The target is a YgiT-type zinc finger protein from Pseudomonadota, or possibly one domain of it, and the binder is a 77-residue minibinder.

Target sequence: MESHEQEAAVCSNCGSPKLEWARVRSAFWHQDTLVVVEDIPALVCDKCQERHYDDQTVVALDLMRGEGFPAEGATGELRVPVFAFGHRARPKVES

Starting binder: LPLYRFRVYIDDFETMEAVTAIVTEGEFDAFVNRELPPAAARRAKRARDSLIAKPDEPNAIEFNEGGYEVTVRRLKN

Here is the predicted structure of the unmutated complex.
Amino acid sequence: MESHEQEAAVCSNCGSPKLEWARVRSAFWHQDTLVVVEDIPALVCDKCQERHYDDQTVVALDLMRGEGFPAEGATGELRVPVFAFGHRARPKVES
Amino acid sequence: LPLYRFRVYIDDFETMEAVTAIVTEGEFDAFVNRELPPAAARRAKRARDSLIAKPDEPNAIEFNEGGYEVTVRRLKN
Repeated sequence: MESHEQEAAVCSNCGSPKLEWARVRSAFWHQDTLVVVEDIPALVCDKCQERHYDDQTVVALDLMRGEGFPAEGATGELRVPVFAFGHRARPKVES
Repeated sequence: LPLYRFRVYIDDFETMEAVTAIVTEGEFDAFVNRELPPAAARRAKRARDSLIAKPDEPNAIEFNEGGYEVTVRRLKN
């Protein structure tokens, strides 16, 4: 592994030289569905959290988007509660 | 002269919609100004500039700004 290539990177947003390698999650809309891709390798700015993907990673993400995230490829599901603004939960009745 | 094309992905978490387009360097400003509020559009343009300046480095940048998840990807010719 050649380390010199990584030392030249700076954040495109804030100019920070501290980009750290991490595995990240990203969320996308696909049609009317929220899709999460996890475990994505990225260089992440420690100040503003901007993510920088190499060519291999972006090609894989683009392929997943182009194929429409087929359900047979999913490795799991997240349950996501949705709240309307200003809608309050009723007080719980204790047993 | 436009040297690159870009694929831009915009996931709008306020409207629950996604937009994608392939744009040239010349079309980029008009596209992001139309699809994004000013702060997110400025950030997308910085991402585009960084991708142009570093052709051998990461070819996509993703950020969140104001409820918009945006990915700017440089395409190969």

The site on the target spans strand residues S26 to W29 and E50 to Y53, helical residues D55, V58, D62 and R65, and loop residues including S12, N13 and D54. All structures and binding effects described here are predicted by computation, and none has been measured. Substitutions are always in the binder, which begins as the current lead.

Trial 1 makes A60→V and I61→S in strand 3. A60 pairs its backbone with target Y53 and lies against Y53 and V58, while I61 rests on target E50 and H52. The calculation strongly disfavors the pair. No reliable binding mode emerges; valine may crowd the paired strands, or serine may leave too little packing.

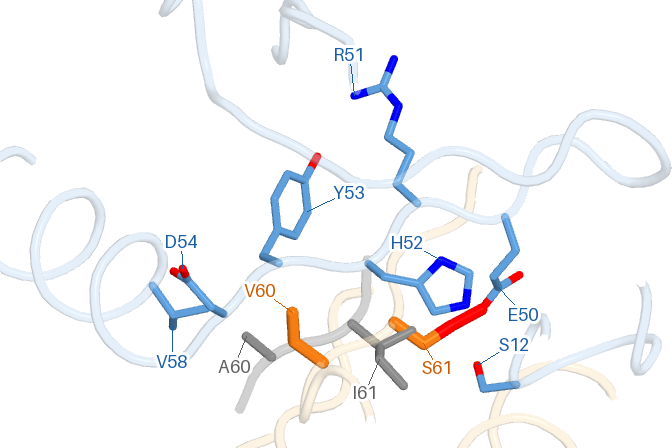
A60→V and I61→S near target E50, H52, Y53 and V58, with old side chains gray, new ones orange and target residues blue. Only one of the repeated predictions is pictured each time, with dashes for its possible hydrogen bonds; the text follows the consensus of the predictions, so the two can differ.

Trial 2 makes N59→I in strand 3 and R73→I in strand 4. N59 hydrogen-bonds to target D55 and the Y53 backbone; R73 touches target V58 and forms a salt bridge with D62. The variant is predicted to improve binding and becomes the current lead. I59 keeps the backbone pairing and contacts target D54, D55 and V58, and I73 also meets V58. Nonpolar cover for this valine may outweigh the lost polar bonds, though neither substitution is tested alone.

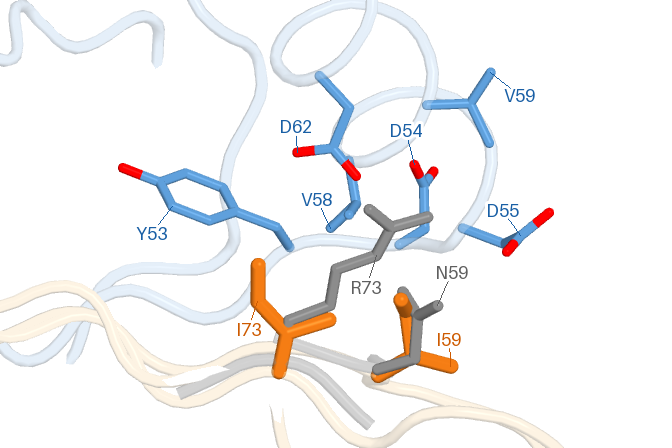
N59→I and R73→I near target Y53, D55, V58 and D62.

Trial 3 makes D11→S in strand 1, where the aspartate lies against target F28 and W29 and hydrogen-bonds to the W29 backbone. The result is a predicted gain, and it is carried forward. Serine preserves these contacts, and binder E57 picks up a bond to the target D55 backbone. A small neutral group is probably easier to bury beside aromatic rings than a carboxylate.

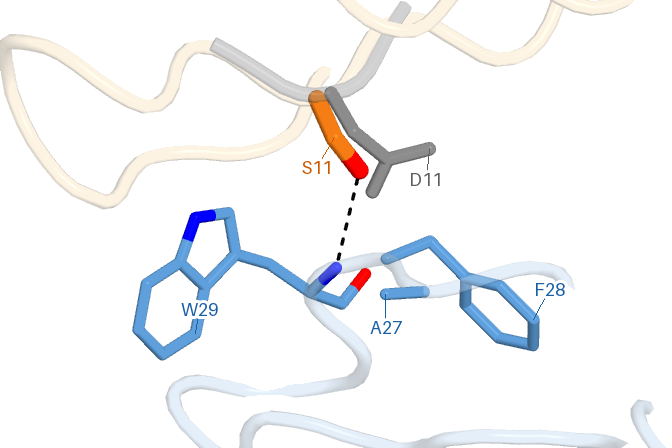
D11→S near target A27, F28 and W29.

Trial 4 combines Y9→L, A18→S and D56→R. Y9 in strand 1 leans on target R65, A18 in strand 2 touches target W29, and the loop residue D56 has no lasting partner. This variant underperforms badly in silico. L9 and S18 retain those neighbors, S18 adds a bond to the W29 backbone, and R56 stays unengaged, so the contacts do not explain the loss.

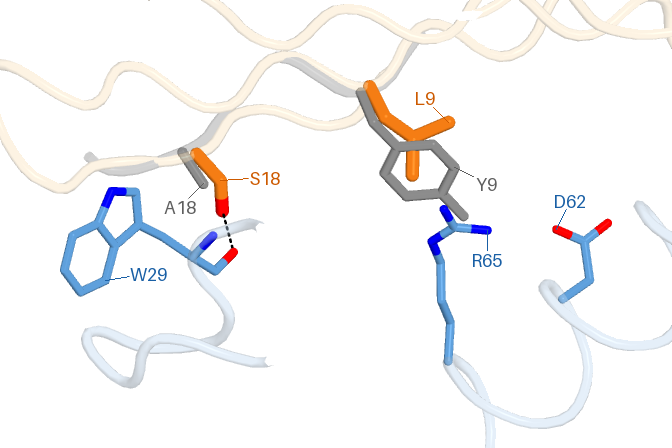
A18→S and Y9→L near target W29, D62 and R65.

Trial 5 makes I59→L, E62→S and I73→D. Both isoleucines cover target V58, while E62 in strand 3 hydrogen-bonds to target S26 and Y53 and meets R51 through its backbone and a salt bridge. A large loss is predicted. L59 still reaches V58, but S62 lacks the glutamate's polar bonds, and D73 brings negative charge close to target D62. Either could be costly, even though binder E69 now engages target S26 and R51.

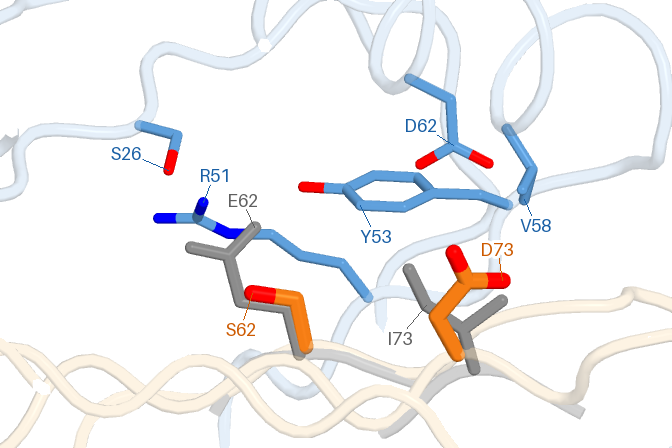
E62→S and I73→D near target S26, R51, Y53, V58 and D62.

Trial 6 makes E17→R, T24→S and I59→A. In strand 2, E17 grazes target W29 and T24 has no persistent contact; I59 lies on target D54, D55 and V58. Predicted binding is essentially unchanged, and the current lead stands. A59 loses V58 but still pairs with target Y53, suggesting that a large side chain is dispensable here.

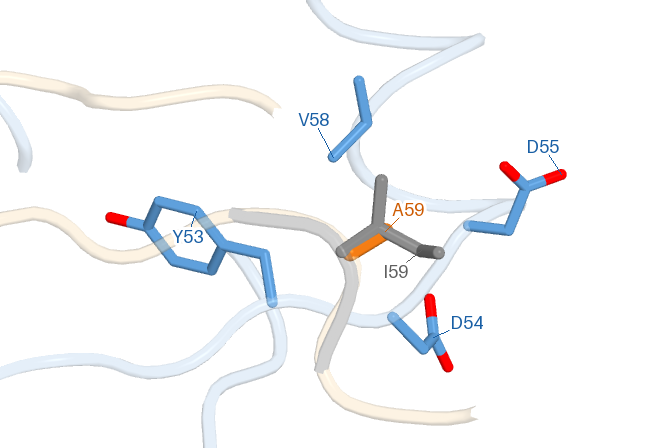
I59→A near target Y53, D54, D55 and V58.

Trial 7 makes R43→A and P58→V. R43 in helix 2 touches target N13 and forms a salt bridge with E50, and the loop residue P58 sits against target H52. The pair is predicted to impair binding. V58 of the binder still meets H52, but A43 hardly reaches the target, and binder E57 loses its hold on target D54 and D55. The missing salt bridge or a looser loop may be responsible.

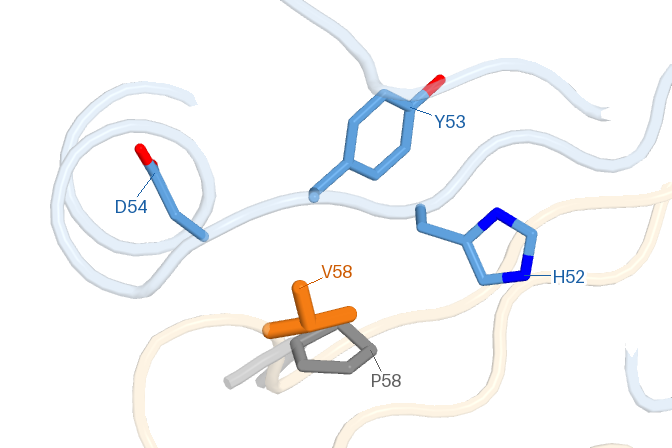
P58→V near target H52, Y53 and D54.

Trial 8 makes F13→Y, at a loop position nestled among target A27, F28, W29 and L34. This single substitution is heavily disfavored by the calculation. Tyrosine hydrogen-bonds to the A27 backbone but gives up the packing, plausibly because its hydroxyl suits this nonpolar patch poorly and displaces the ring.

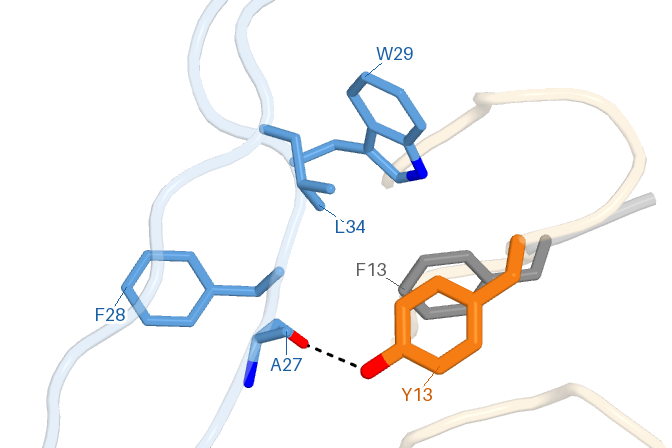
F13→Y near target A27, F28, W29 and L34.

Trial 9 pairs S11→N with I59→A. S11 contacts target F28 and W29, bonding to the W29 backbone, and I59 contacts target D54, D55 and V58. The predicted loss is large. N11 shifts its bond to target A27 and leaves F28, while binder A18 loses W29. Since A59 is tolerated in trial 6, the bulkier asparagine is the likelier cause.

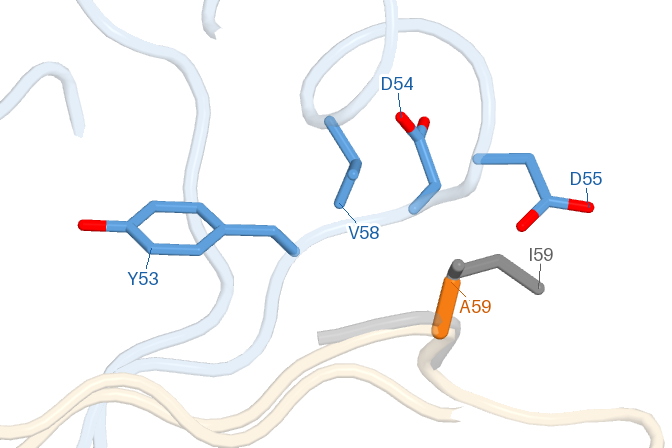
I59→A near target Y53, D54, D55 and V58.

Trial 10 makes I59→H and I73→Y, replacing the two isoleucines on target V58. In silico, the variant falls far short of the current lead. Y73 keeps that contact but H59 does not, and binder F13 slips off target A27 and L34. The rings may be too bulky here, shifting the binder as a whole.

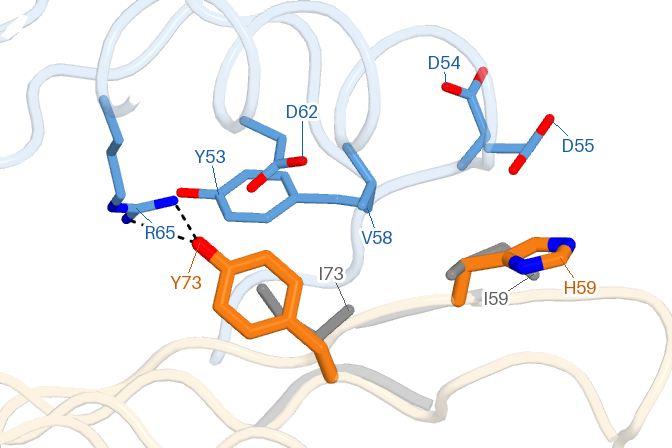
I59→H and I73→Y near target D55, V58, D62 and R65.

Trial 11 makes E17→R, I59→A and E69→N. E17 brushes target W29, I59 lies on target D54, D55 and V58, and E69 in strand 4 skims target S26, A27 and R51. The calculation favors this combination, which becomes the current lead. A59 keeps target Y53 and D55, and R17 and N69 touch the target only lightly. Comparison with trial 6 points tentatively to N69, but the contacts offer no clear reason.

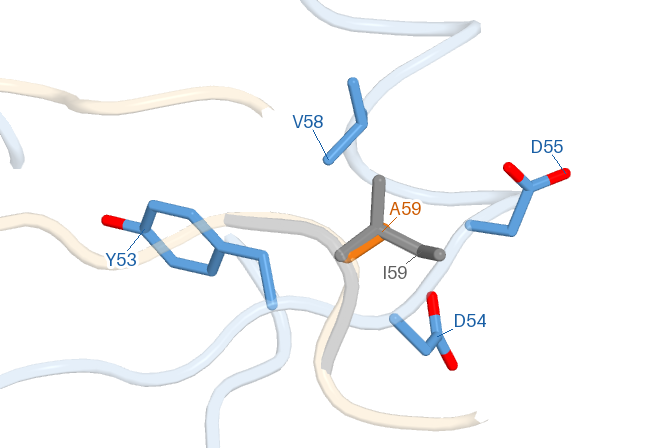
I59→A near target Y53, D54, D55 and V58.

Trial 12 makes E14→F, at a loop position without a stable partner, and A18→S, beside target W29. The prediction shows no appreciable change, and neither is retained. F14 finds no partner, while S18 again bonds to the W29 backbone. The loss in trial 4 therefore more likely involves L9 or R56.

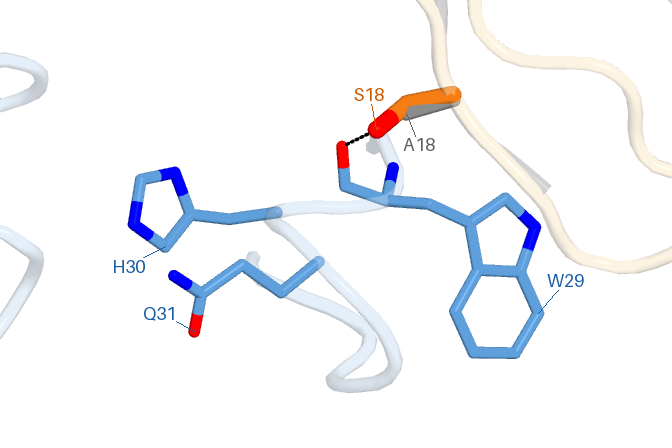
A18→S near target W29, H30 and Q31.

Trial 13 makes A59→F and A60→F. Both alanines pair their backbones with target Y53; A59 also touches target D55, and A60 lies against Y53. The change is predicted to impair binding severely. The complex has no dependable arrangement, probably because two large rings keep the strands apart.

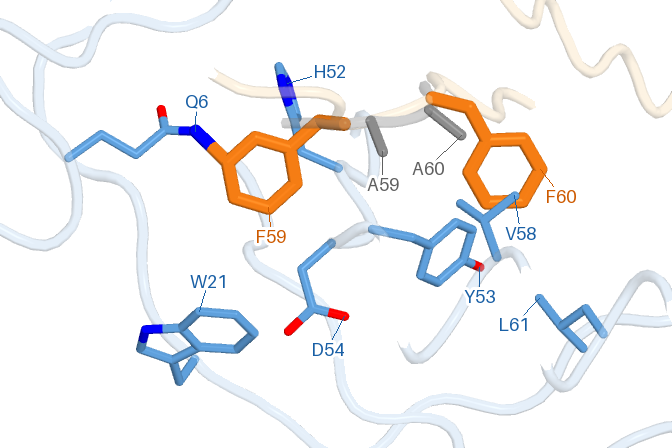
A59→F and A60→F near target H52, Y53, D54 and V58.

Trial 14 makes M16→R in strand 2, where methionine rests on target W29, and E57→R in a loop, where glutamate touches target D54. The variant outperforms the current lead in silico and replaces it. R16 stays on W29 and R57 just reaches target Q6, while binder S11 and F13 lose some packing. Arginine can stack on tryptophan, and removing a carboxylate near target D54 and D55 may ease repulsion, but the two effects cannot be separated.

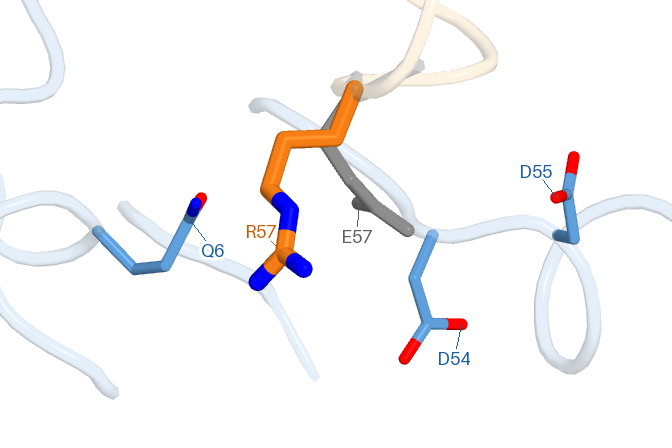
E57→R near target Q6, D54 and D55.

Trial 15 makes A47→W and E62→S. A47 in helix 2 lightly touches target S12, and E62 bonds to target S26, R51 and Y53. The outcome is a steep predicted loss. No credible complex is obtained; tryptophan may not fit beside the S12 loop, on top of the bonds that serine cannot make.

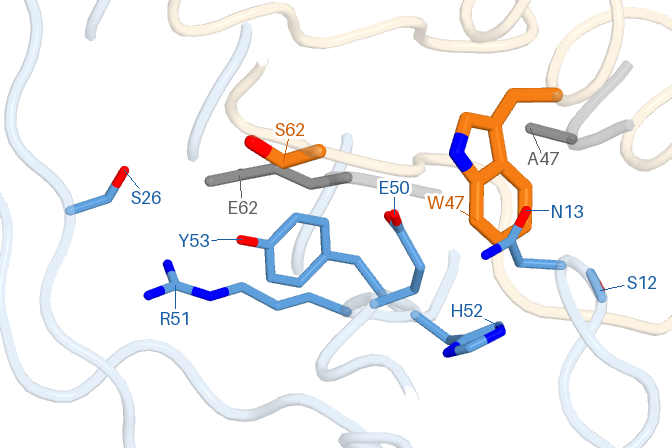
E62→S and A47→W near target S12, N13, S26, R51 and Y53.

Trial 16 makes I61→D, where isoleucine lies across target E50 and H52. The calculation disfavors it. Aspartate hydrogen-bonds to target S12, and binder R43 gains a salt bridge with target E50, but lost packing and repulsion between D61 and E50 apparently cost more.

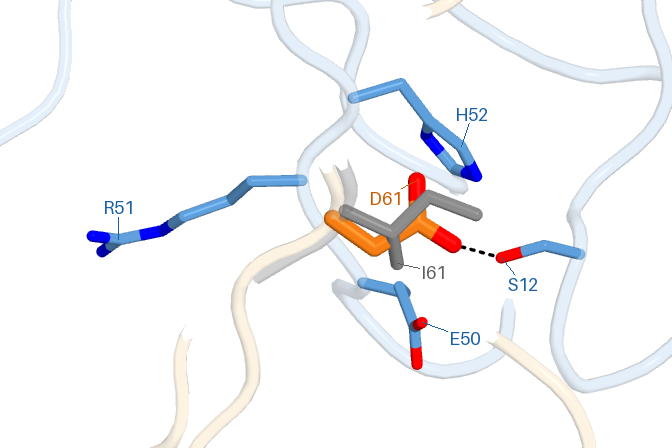
I61→D near target S12, E50, R51 and H52.

Trial 17 makes R16→M and E62→S, altering the contact with target W29 and the bonds to target S26, R51 and Y53. This variant underperforms in silico. M16 remains on W29 and binder F13 recovers packing, but S62 loses the side-chain hydrogen bonds and salt bridge. Every variant with S62 fares worse, which implicates it, although it never appears alone.

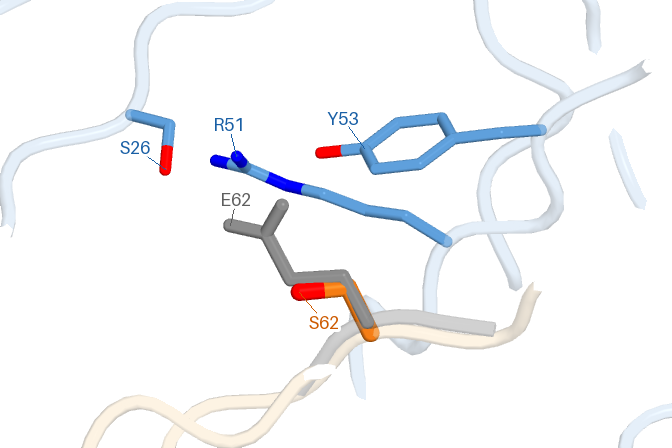
E62→S near target S26, R51 and Y53.

Trial 18 makes Y9→W and R43→K. Y9 hydrogen-bonds to target D62 and leans on R65, and R43 touches target N13. Binding is predicted to weaken. K43 keeps N13, and W9 spreads over target L61, D62 and R65 without the hydrogen bond. Binder D12 also loses its backbone bond to target W29, so the larger ring may disturb strand 1.

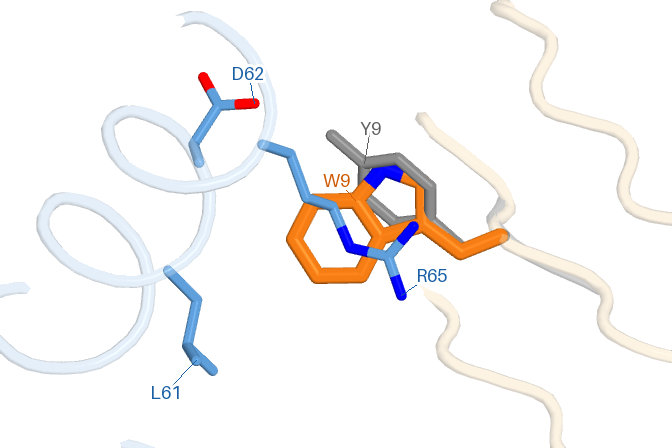
Y9→W near target L61, D62 and R65.

The best design overall comes from trial 14 and is predicted to bind far better than the start, with a confidently modelled interface. It carries D11→S, M16→R, E17→R, N59→A, E57→R, E69→N and R73→I.

Final binder: LPLYRFRVYISDFETRRAVTAIVTEGEFDAFVNRELPPAAARRAKRARDSLIAKPDRPAAIEFNEGGYNVTVIRLKN

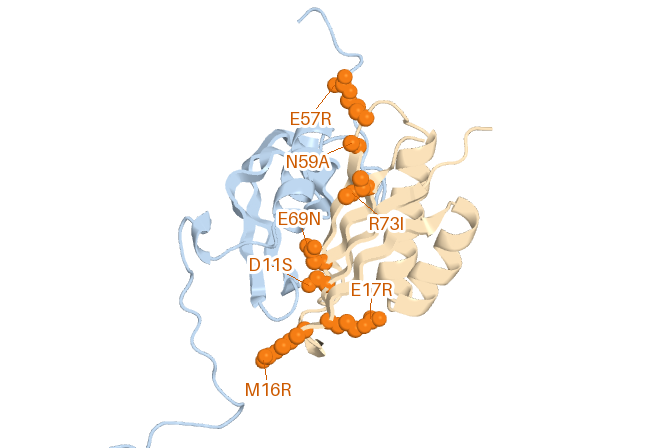
The final complex, with the target pale blue, the binder pale orange and side chains that differ from the start as orange spheres.

For this target, the predictions favor a binder whose strand 3 pairs with target R51 and Y53. That strand does best with alanine or isoleucine at 59, alanine at 60, isoleucine at 61 over target E50 and H52, and glutamate at 62 reaching target S26, R51 and Y53. Around target F28 and W29, they favor a small neutral serine at binder position 11 and phenylalanine rather than tyrosine at 13, with arginine accommodated at 16. The favored design also has I73 on target V58, R7 and Y9 bonded to target D62, and R43 and R46 at target N13.

The calculations argue against acidic side chains facing target E50 or D62, and against shortening binder E62. They also disfavor variants with large rings at binder positions 47, 59, 60 or 73, although these come only in combination with other substitutions. An added hydrogen bond is no guarantee of a predicted gain, especially when it costs nonpolar packing.